# Reading an antibody interface on a VOC domain-containing protein

The starting design is an antibody Fv whose heavy and light chains both rest against a VOC domain-containing protein from Pseudomonadota.

Target sequence: MIEFKWDHLQLCSADAEATAAWFARCLNAEIVRRPGRVDLRIGSINLFITSLASAQTVRPHEEQRQGIDHFGVVVDDLDAAFEHLLRCDAEIVEPVKRVRPGVRACFVRSPGDILVEILERRPAEMTFT

Starting design: VH: QVQLQESGPGLVKPSETLSLTCTVSGFPVTSPDNHWVRQAPGKGLEWLGVIHHKGNTYYNTPFTSRLTISVDTSKNQFSLKLSSVTAADTAVYYCARSYGLALLHWGQGTLVTVSS VL: EIVLTQSPDFQSVTPKEKVTITCRASQSVFLQLHWYQQKPDQSPKLLIKHAKFLQSGIPSRFSGSGSGTDFTLTINSLEAEDAATYYCQQSQSNIRTFGQGTKLEIK

A model of the two together, with the target as the first chain:
Amino acid sequence: MIEFKWDHLQLCSADAEATAAWFARCLNAEIVRRPGRVDLRIGSINLFITSLASAQTVRPHEEQRQGIDHFGVVVDDLDAAFEHLLRCDAEIVEPVKRVRPGVRACFVRSPGDILVEILERRPAEMTFT
Amino acid sequence: QVQLQESGPGLVKPSETLSLTCTVSGFPVTSPDNHWVRQAPGKGLEWLGVIHHKGNTYYNTPFTSRLTISVDTSKNQFSLKLSSVTAADTAVYYCARSYGLALLHWGQGTLVTVSS
Amino acid sequence: EIVLTQSPDFQSVTPKEKVTITCRASQSVFLQLHWYQQKPDQSPKLLIKHAKFLQSGIPSRFSGSGSGTDFTLTINSLEAEDAATYYCQQSQSNIRTFGQGTKLEIK
Repeated sequence: MIEFKWDHLQLCSADAEATAAWFARCLNAEIVRRPGRVDLRIGSINLFITSLASAQTVRPHEEQRQGIDHFGVVVDDLDAAFEHLLRCDAEIVEPVKRVRPGVRACFVRSPGDILVEILERRPAEMTFT
Repeated sequence: QVQLQESGPGLVKPSETLSLTCTVSGFPVTSPDNHWVRQAPGKGLEWLGVIHHKGNTYYNTPFTSRLTISVDTSKNQFSLKLSSVTAADTAVYYCARSYGLALLHWGQGTLVTVSS
Repeated sequence: EIVLTQSPDFQSVTPKEKVTITCRASQSVFLQLHWYQQKPDQSPKLLIKHAKFLQSGIPSRFSGSGSGTDFTLTINSLEAEDAATYYCQQSQSNIRTFGQGTKLEIK
């Protein structure tokens, strides 16, 4: 049986250093240096950021196109994370909302118009009798 | 520098459609969420609706059957249409742009009078 | 619909006084509560976003507090130019609502 495992996300940015700084500041990403790109880690997820050859190739975000709509990261305490994001002056796109039982989320816009979902997953209610 | 400017007729007859346009400069109309807010003379602010950056709209409950908000990306504008107006729709109409969910940028407002 | 109820509706105030305006939401809006100032014949101006974060360019005498359903706007030392109508507004719901407003006049 072939087993597929998650390896990384690759981001392309007009300013890879500024984008990496945003992730480090707002999402507490750990910088993991490699020659020729800026590498980040959020928990077990690797994010690799490369620069565009020219800053003038930045294009506006298009509505309802095929491809990756957003990516998500999880936190233990979404209310605390949301307040941290406000202190970082992050662009809040959606406030903290209940998505489904046991799951709350908010959305922020990262540099380069990359949408990030911040999730809190509560385990099933612990019952003590 | 972000600027919003309302434009449209200042006088509309009862039962007709009120139509306003907000011209956005200094920022693409597709990036922020775009709102309409009105204020009847001597009254408080009334939120009318929003068109989100993804193109979906949300309207305040009393207006769901009469209100249409749309965007024209080629002109960097968004618009309001309010059908079947009455004297109760006389108000100053503001367009506004949210950032981080707060209404950060406001137009100067335009008075629309509904009268025969 | 999330109803926001401000208190008081009107207050006559003396310069240098501390002024407190409250806003109560009919259900929790967490931190999604914003305050606006509107002077006569002017557009509203954002004062405080997300309950307690002062907007850039707003004097430090303005502050906000609260979370959930009960929110407060405070003007610590009132200036004559602060005579205006103040509105709270929630963005927790896709259908936004404003409070009815609080008018401050100089005595």

All structures and outcomes here are computed from predicted models of the interface, not measured. Residues are numbered sequentially along each chain, not by an antibody convention.

At the centre of the site is a target loop running from E91 to V96. Heavy-chain Y99 lies against its E91, heavy-chain L101 against I92 and P95, and heavy-chain H53 against V93. Light-chain Q92 hydrogen-bonds to the backbone of target V96, and light-chain N94 to target K97.

Alongside, light-chain F30, Q32, H50 and F53 cover a target helix bearing D79, F82, L86 and R87. Salt bridges join light-chain K49 to target D89, light-chain K52 to target E83, and heavy-chain K54 to target D69.

## The target helix and the loop beside it

The first variant combines heavy-chain G55→E with light-chain F53→T, and predicted binding is greatly reduced. In the starting design, G55 in CDR-H2 only grazes target E63, while F53 in CDR-L2 rests on target L86 and R87. The variant cannot be placed reliably. Losing aromatic cover on the helix could hurt, as could bringing an acid near E63, but the effects cannot be separated.

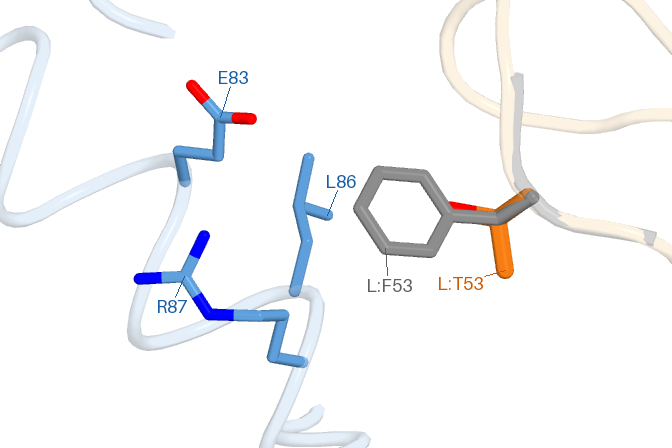
Light-chain F53→T, laid onto the earlier design's pose near target E83, L86 and R87, with the old side chain gray, the new one orange and target residues blue. Here and below, any dashes link polar atoms that lie close in one sampled model; only those that persist from model to model count as bonds in the text.

Heavy-chain G100→D with light-chain F30→W comes out behind the starting design in the prediction. G100 in CDR-H3 originally sits at the edge of target E91 and I92, and F30 in CDR-L1 fits against target D79, F82 and V96. The new arrangement is uncertain, so repulsion from E91 and crowding by the larger ring are only possible explanations.

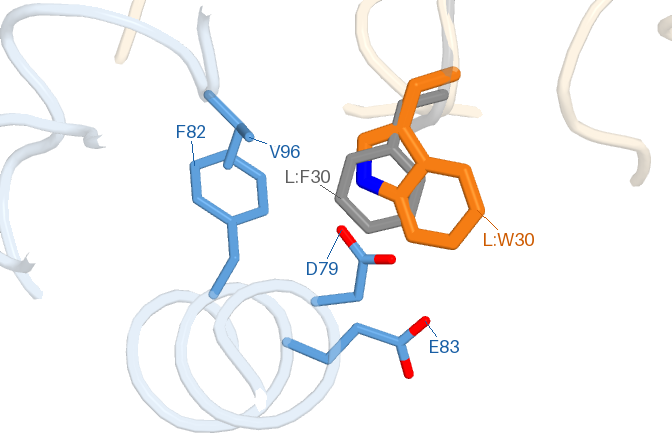
Light-chain F30→W with target D79, F82, E83 and V96.

Changing heavy-chain Y99→R and L101→I together, both in CDR-H3, is predicted to be severely damaging. The original side chains meet target E91, I92 and P95, but the model gives no dependable position for their replacements. Isoleucine branches closer to the backbone than leucine, so even this conservative exchange may alter the fit.

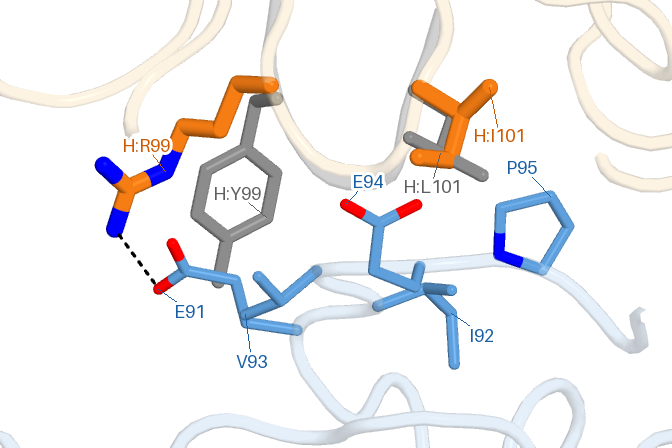
Heavy-chain L101→I and Y99→R beside the target loop from E91 to P95.

With light-chain L31→Y alone, the design falls far behind in the prediction. This CDR-L1 leucine lightly touches target F82 and L86, and the tyrosine variant has no well-defined placement. The space against the helix may be too tight for a rigid aromatic ring. The starting design remains the best design so far.

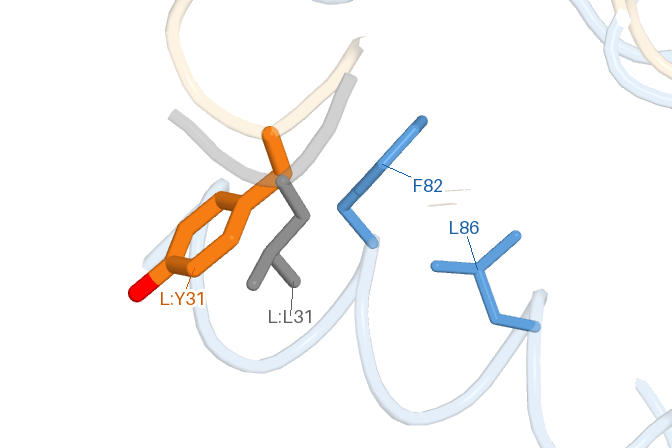
Light-chain L31→Y facing target F82 and L86.

## The heavy chain along target E91 to E94

Heavy-chain P32→R, in CDR-H1, is predicted to be advantageous. Proline makes no consistent contact, whereas arginine reaches target E91 and R109 and forms a salt bridge with E91. That pairing appears to outweigh the nearby positive charge of R109. Elsewhere, light-chain L31 settles against target F82 and light-chain H50 against target I92, while heavy-chain H53 loosens from target V93. This variant becomes the best design so far.

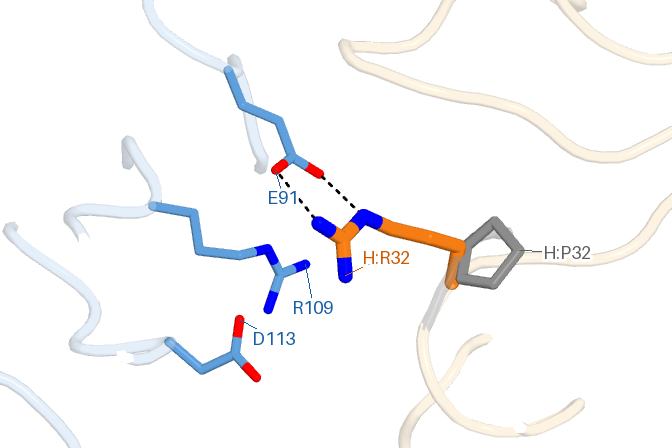
Heavy-chain P32→R with target E91, R109 and D113.

On that background, heavy-chain G100→S with light-chain F30→G leaves predicted binding essentially unchanged. Serine improves on glycine's marginal contact by meeting target E91 and hydrogen-bonding to the backbone of I92. Removing the phenylalanine ring gives up target D79, F82 and V96, and light-chain L31 loses contact with target E83. A gain may be cancelling a loss. Neither mutation is kept.

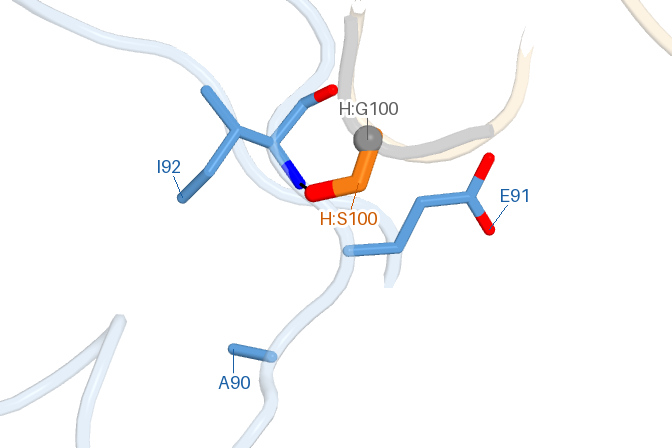
Heavy-chain G100→S beside target A90, E91 and I92.

The CDR-H2 pair of heavy-chain H52→R and H53→F comes out ahead in the prediction. Both histidines only skim the target. R52 now forms a salt bridge with target E94 and a hydrogen bond to the backbone of V93, while F53 lies against target V93 and L115. A cation beside an acid and a ring on a hydrophobic patch are both plausible gains, though their shares are unknown. Both mutations join the best design so far.

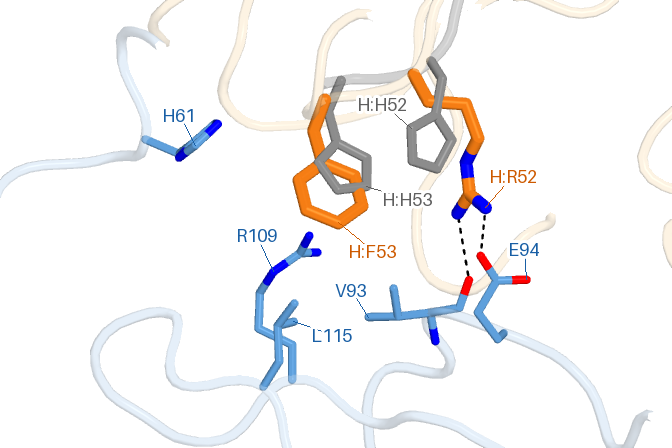
Heavy-chain H52→R and H53→F with target H61, V93, E94, R109 and L115.

## CDR-H3 and CDR-L3 on the central loop

Heavy-chain L101→V is predicted to be deleterious. Leucine fits against target I92 and P95, but the shorter valine only brushes I92 and V93. Although the backbone of heavy-chain G100 gains a hydrogen bond to target E91, light-chain Q32 loses target F82, and light-chain Q92 loses both target P95 and its bond to V96. The reach of leucine may therefore help seat the neighbouring chain too, and it is retained.

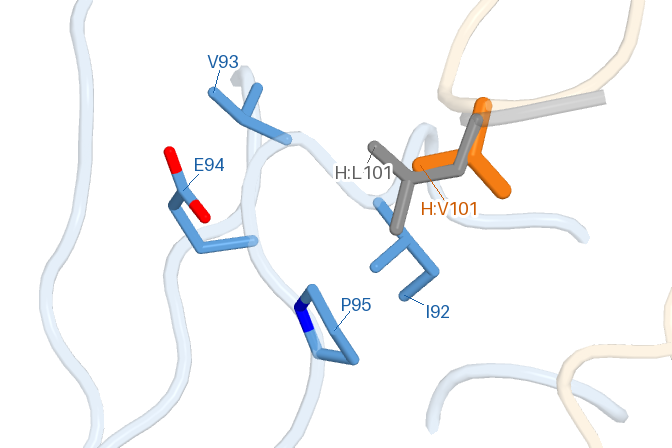
Heavy-chain L101→V beside target I92, V93, E94 and P95.

For light-chain Q92→N, in CDR-L3, predicted binding is reduced. Glutamine lies along target P95 and hydrogen-bonds to the backbone of V96, while asparagine keeps only a faint contact with P95. The amide is the same, but one methylene less seems to leave it short of its partner. Glutamine stays.

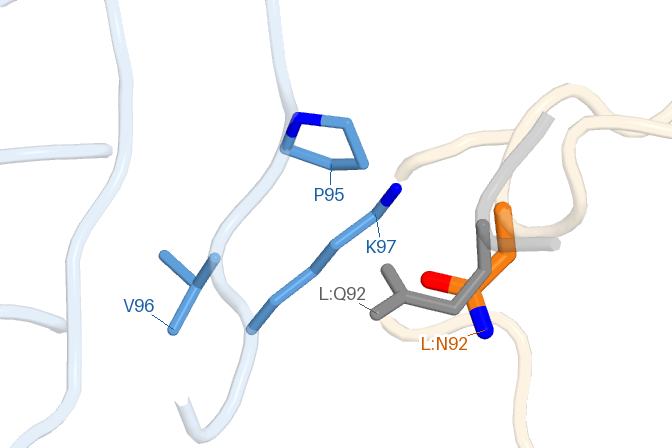
Light-chain Q92→N with target P95, V96 and K97.

Heavy-chain Y99→R, now on its own, is predicted to be neutral. Arginine lies against target E91 as tyrosine does and adds a salt bridge, perhaps of little value because heavy-chain R32 already pairs with that acid. The result casts suspicion on heavy-chain L101→I in the earlier pair, although the background has since changed. Tyrosine is kept.

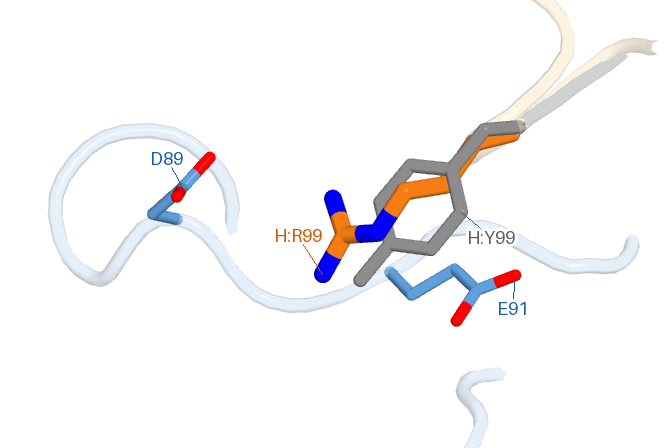
Heavy-chain Y99→R near target D89 and E91.

## Either side of the central loop

Combining heavy-chain F53→Y with light-chain Q32→S is predicted to be beneficial. Tyrosine keeps the ring's contacts with target V93 and L115, while serine in CDR-L1 draws back from target F82 and P95, where glutamine rested. These contacts do not explain the gain, and neither mutation can be credited alone. Both are carried into the best design so far.

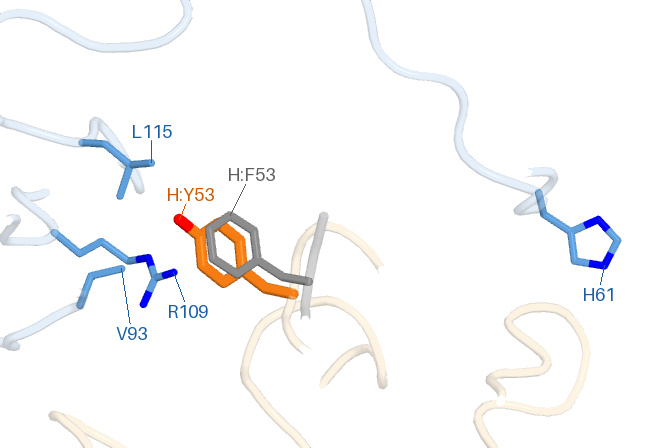
Heavy-chain F53→Y with target H61, V93, R109 and L115.

Heavy-chain G100→W comes out behind in the prediction. Where glycine hardly meets the target, tryptophan lies against target D89 and E91 and hydrogen-bonds to D89. However, heavy-chain Y99 loses its contact with E91. The bulky ring seems to make its contacts at a neighbour's expense, and it is not adopted.

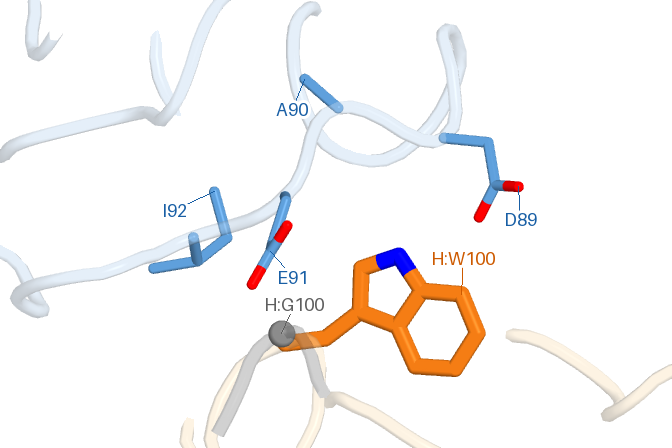
Heavy-chain G100→W beside target D89, A90, E91 and I92.

Heavy-chain T30→L with heavy-chain L101→R is predicted to be tolerated, with no clear change. Position 30 in CDR-H1 stays peripheral, trading a slight touch on target E62 for one on H61. R101 preserves leucine's contacts with target I92 and P95, extends along V93 and E94, hydrogen-bonds to the V93 backbone and forms a salt bridge with E94. Light-chain N94, meanwhile, loses its bond to target K97. That loss, or the cost of burying a charge, may offset the additions. The pair is not carried forward.

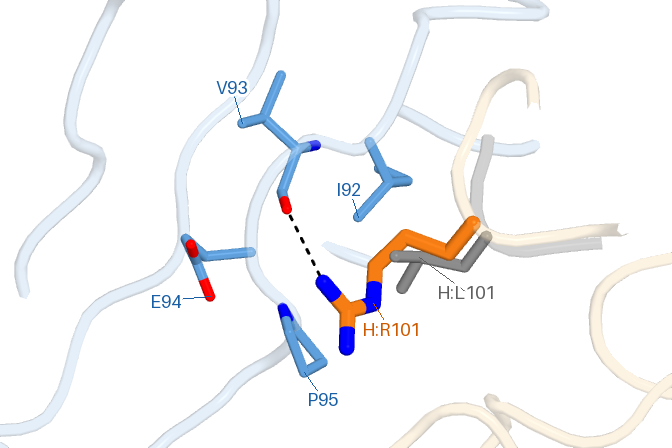
Heavy-chain L101→R along target I92, V93, E94 and P95.

## The loop's glutamates and the helix face

With heavy-chain R52→E, predicted binding is reduced. The salt bridge to target E94 and the hydrogen bond to the V93 backbone give way to an acid facing an acid. Heavy-chain Y53 also comes away from target V93 and L115, suggesting that repulsion disturbs this part of CDR-H2. Arginine is retained.

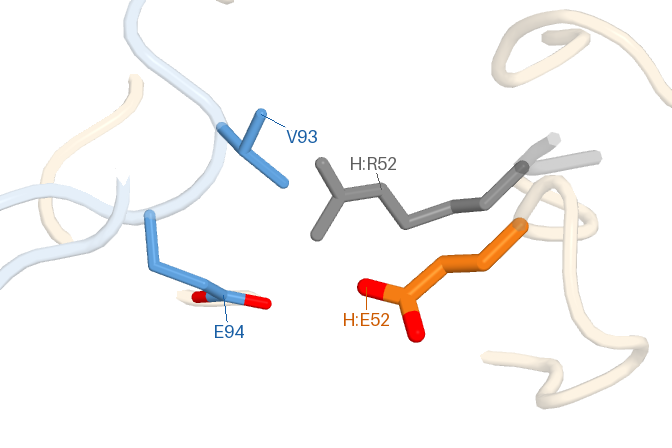
Heavy-chain R52→E near target V93 and E94.

Heavy-chain R32→E together with light-chain Q92→Y is predicted to be strongly deleterious. R32 had paired with target E91, and Q92 had engaged target P95 and the V96 backbone. The variant's placement is unreliable. Glutamate could repel E91 and tyrosine could fail to reproduce the backbone bond, but the blame cannot be divided. Neither is kept.

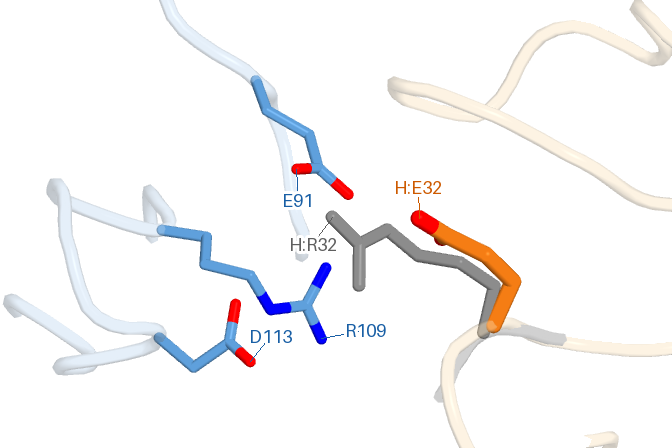
Heavy-chain R32→E, laid onto the earlier design's pose, with target E91, R109 and D113.

Pairing heavy-chain G100→A with light-chain L31→G puts the variant far behind in the prediction. Alanine makes closer contact with target E91 than glycine does. In the light chain, however, position 31 loses target F82, E83 and L86, and its neighbour F30 loses target D79, F82 and V96. Release of CDR-L1 from the helix is the likelier cause, though neither mutation is tested alone.

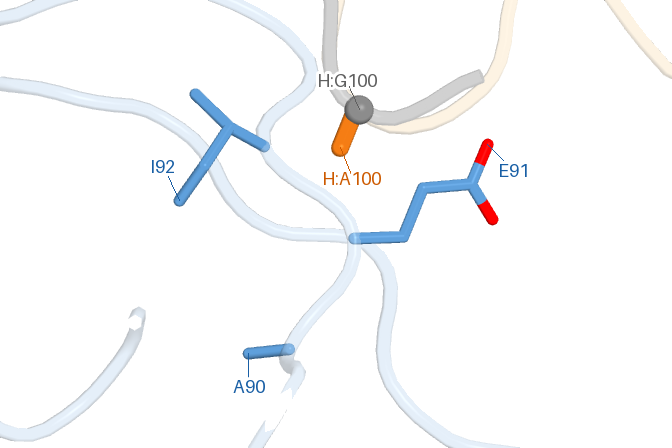
Heavy-chain G100→A beside target A90, E91 and I92.

## The whole interface

The best design overall carries heavy-chain P32→R, H52→R and H53→Y with light-chain Q32→S. It comes out far ahead of the starting design in the prediction, and its interface is modelled with confidence.

Final design: VH: QVQLQESGPGLVKPSETLSLTCTVSGFPVTSRDNHWVRQAPGKGLEWLGVIRYKGNTYYNTPFTSRLTISVDTSKNQFSLKLSSVTAADTAVYYCARSYGLALLHWGQGTLVTVSS VL: EIVLTQSPDFQSVTPKEKVTITCRASQSVFLSLHWYQQKPDQSPKLLIKHAKFLQSGIPSRFSGSGSGTDFTLTINSLEAEDAATYYCQQSQSNIRTFGQGTKLEIK

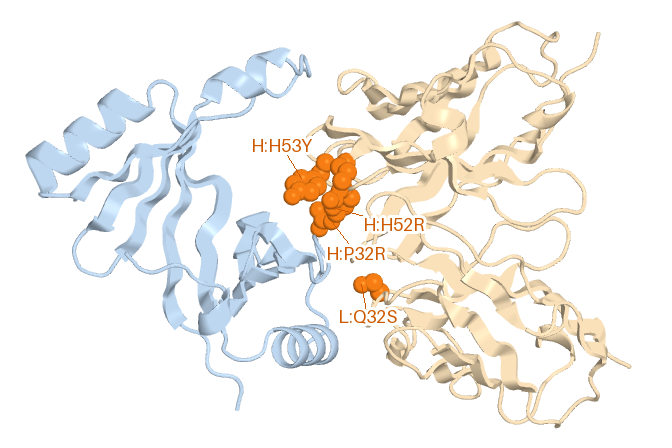
The whole final complex, with the target pale blue, the binder pale orange and the side chains that differ from the start as orange spheres.

Along the central loop, the predictions favor arginines at heavy-chain 32 and 52, facing target E91 and E94, and an aromatic ring at heavy-chain 53 over target V93 and L115. They also favor side chains with enough reach: leucine at heavy-chain 101 for target I92 and P95, and glutamine at light-chain 92 for the target V96 backbone. Arginine appears acceptable at heavy-chain 99 or 101, but its extra salt bridge brings no clear predicted gain.

On the helix, the favored design keeps hydrophobic light-chain L31 and F53 against target F82 and L86 between them, with light-chain K49 and K52 pairing with nearby acids. Light-chain F30 adds cover, although its removal is tolerated alongside serine at heavy-chain 100, and light-chain 32 can be small.

The predictions argue against acids facing the target's glutamates, large rings at heavy-chain 100 or light-chain 31, and shorter side chains at heavy-chain 101 or light-chain 92. On the weaker evidence of paired mutations, they also discourage stripping light-chain 31 or 53 of its hydrophobic side chain.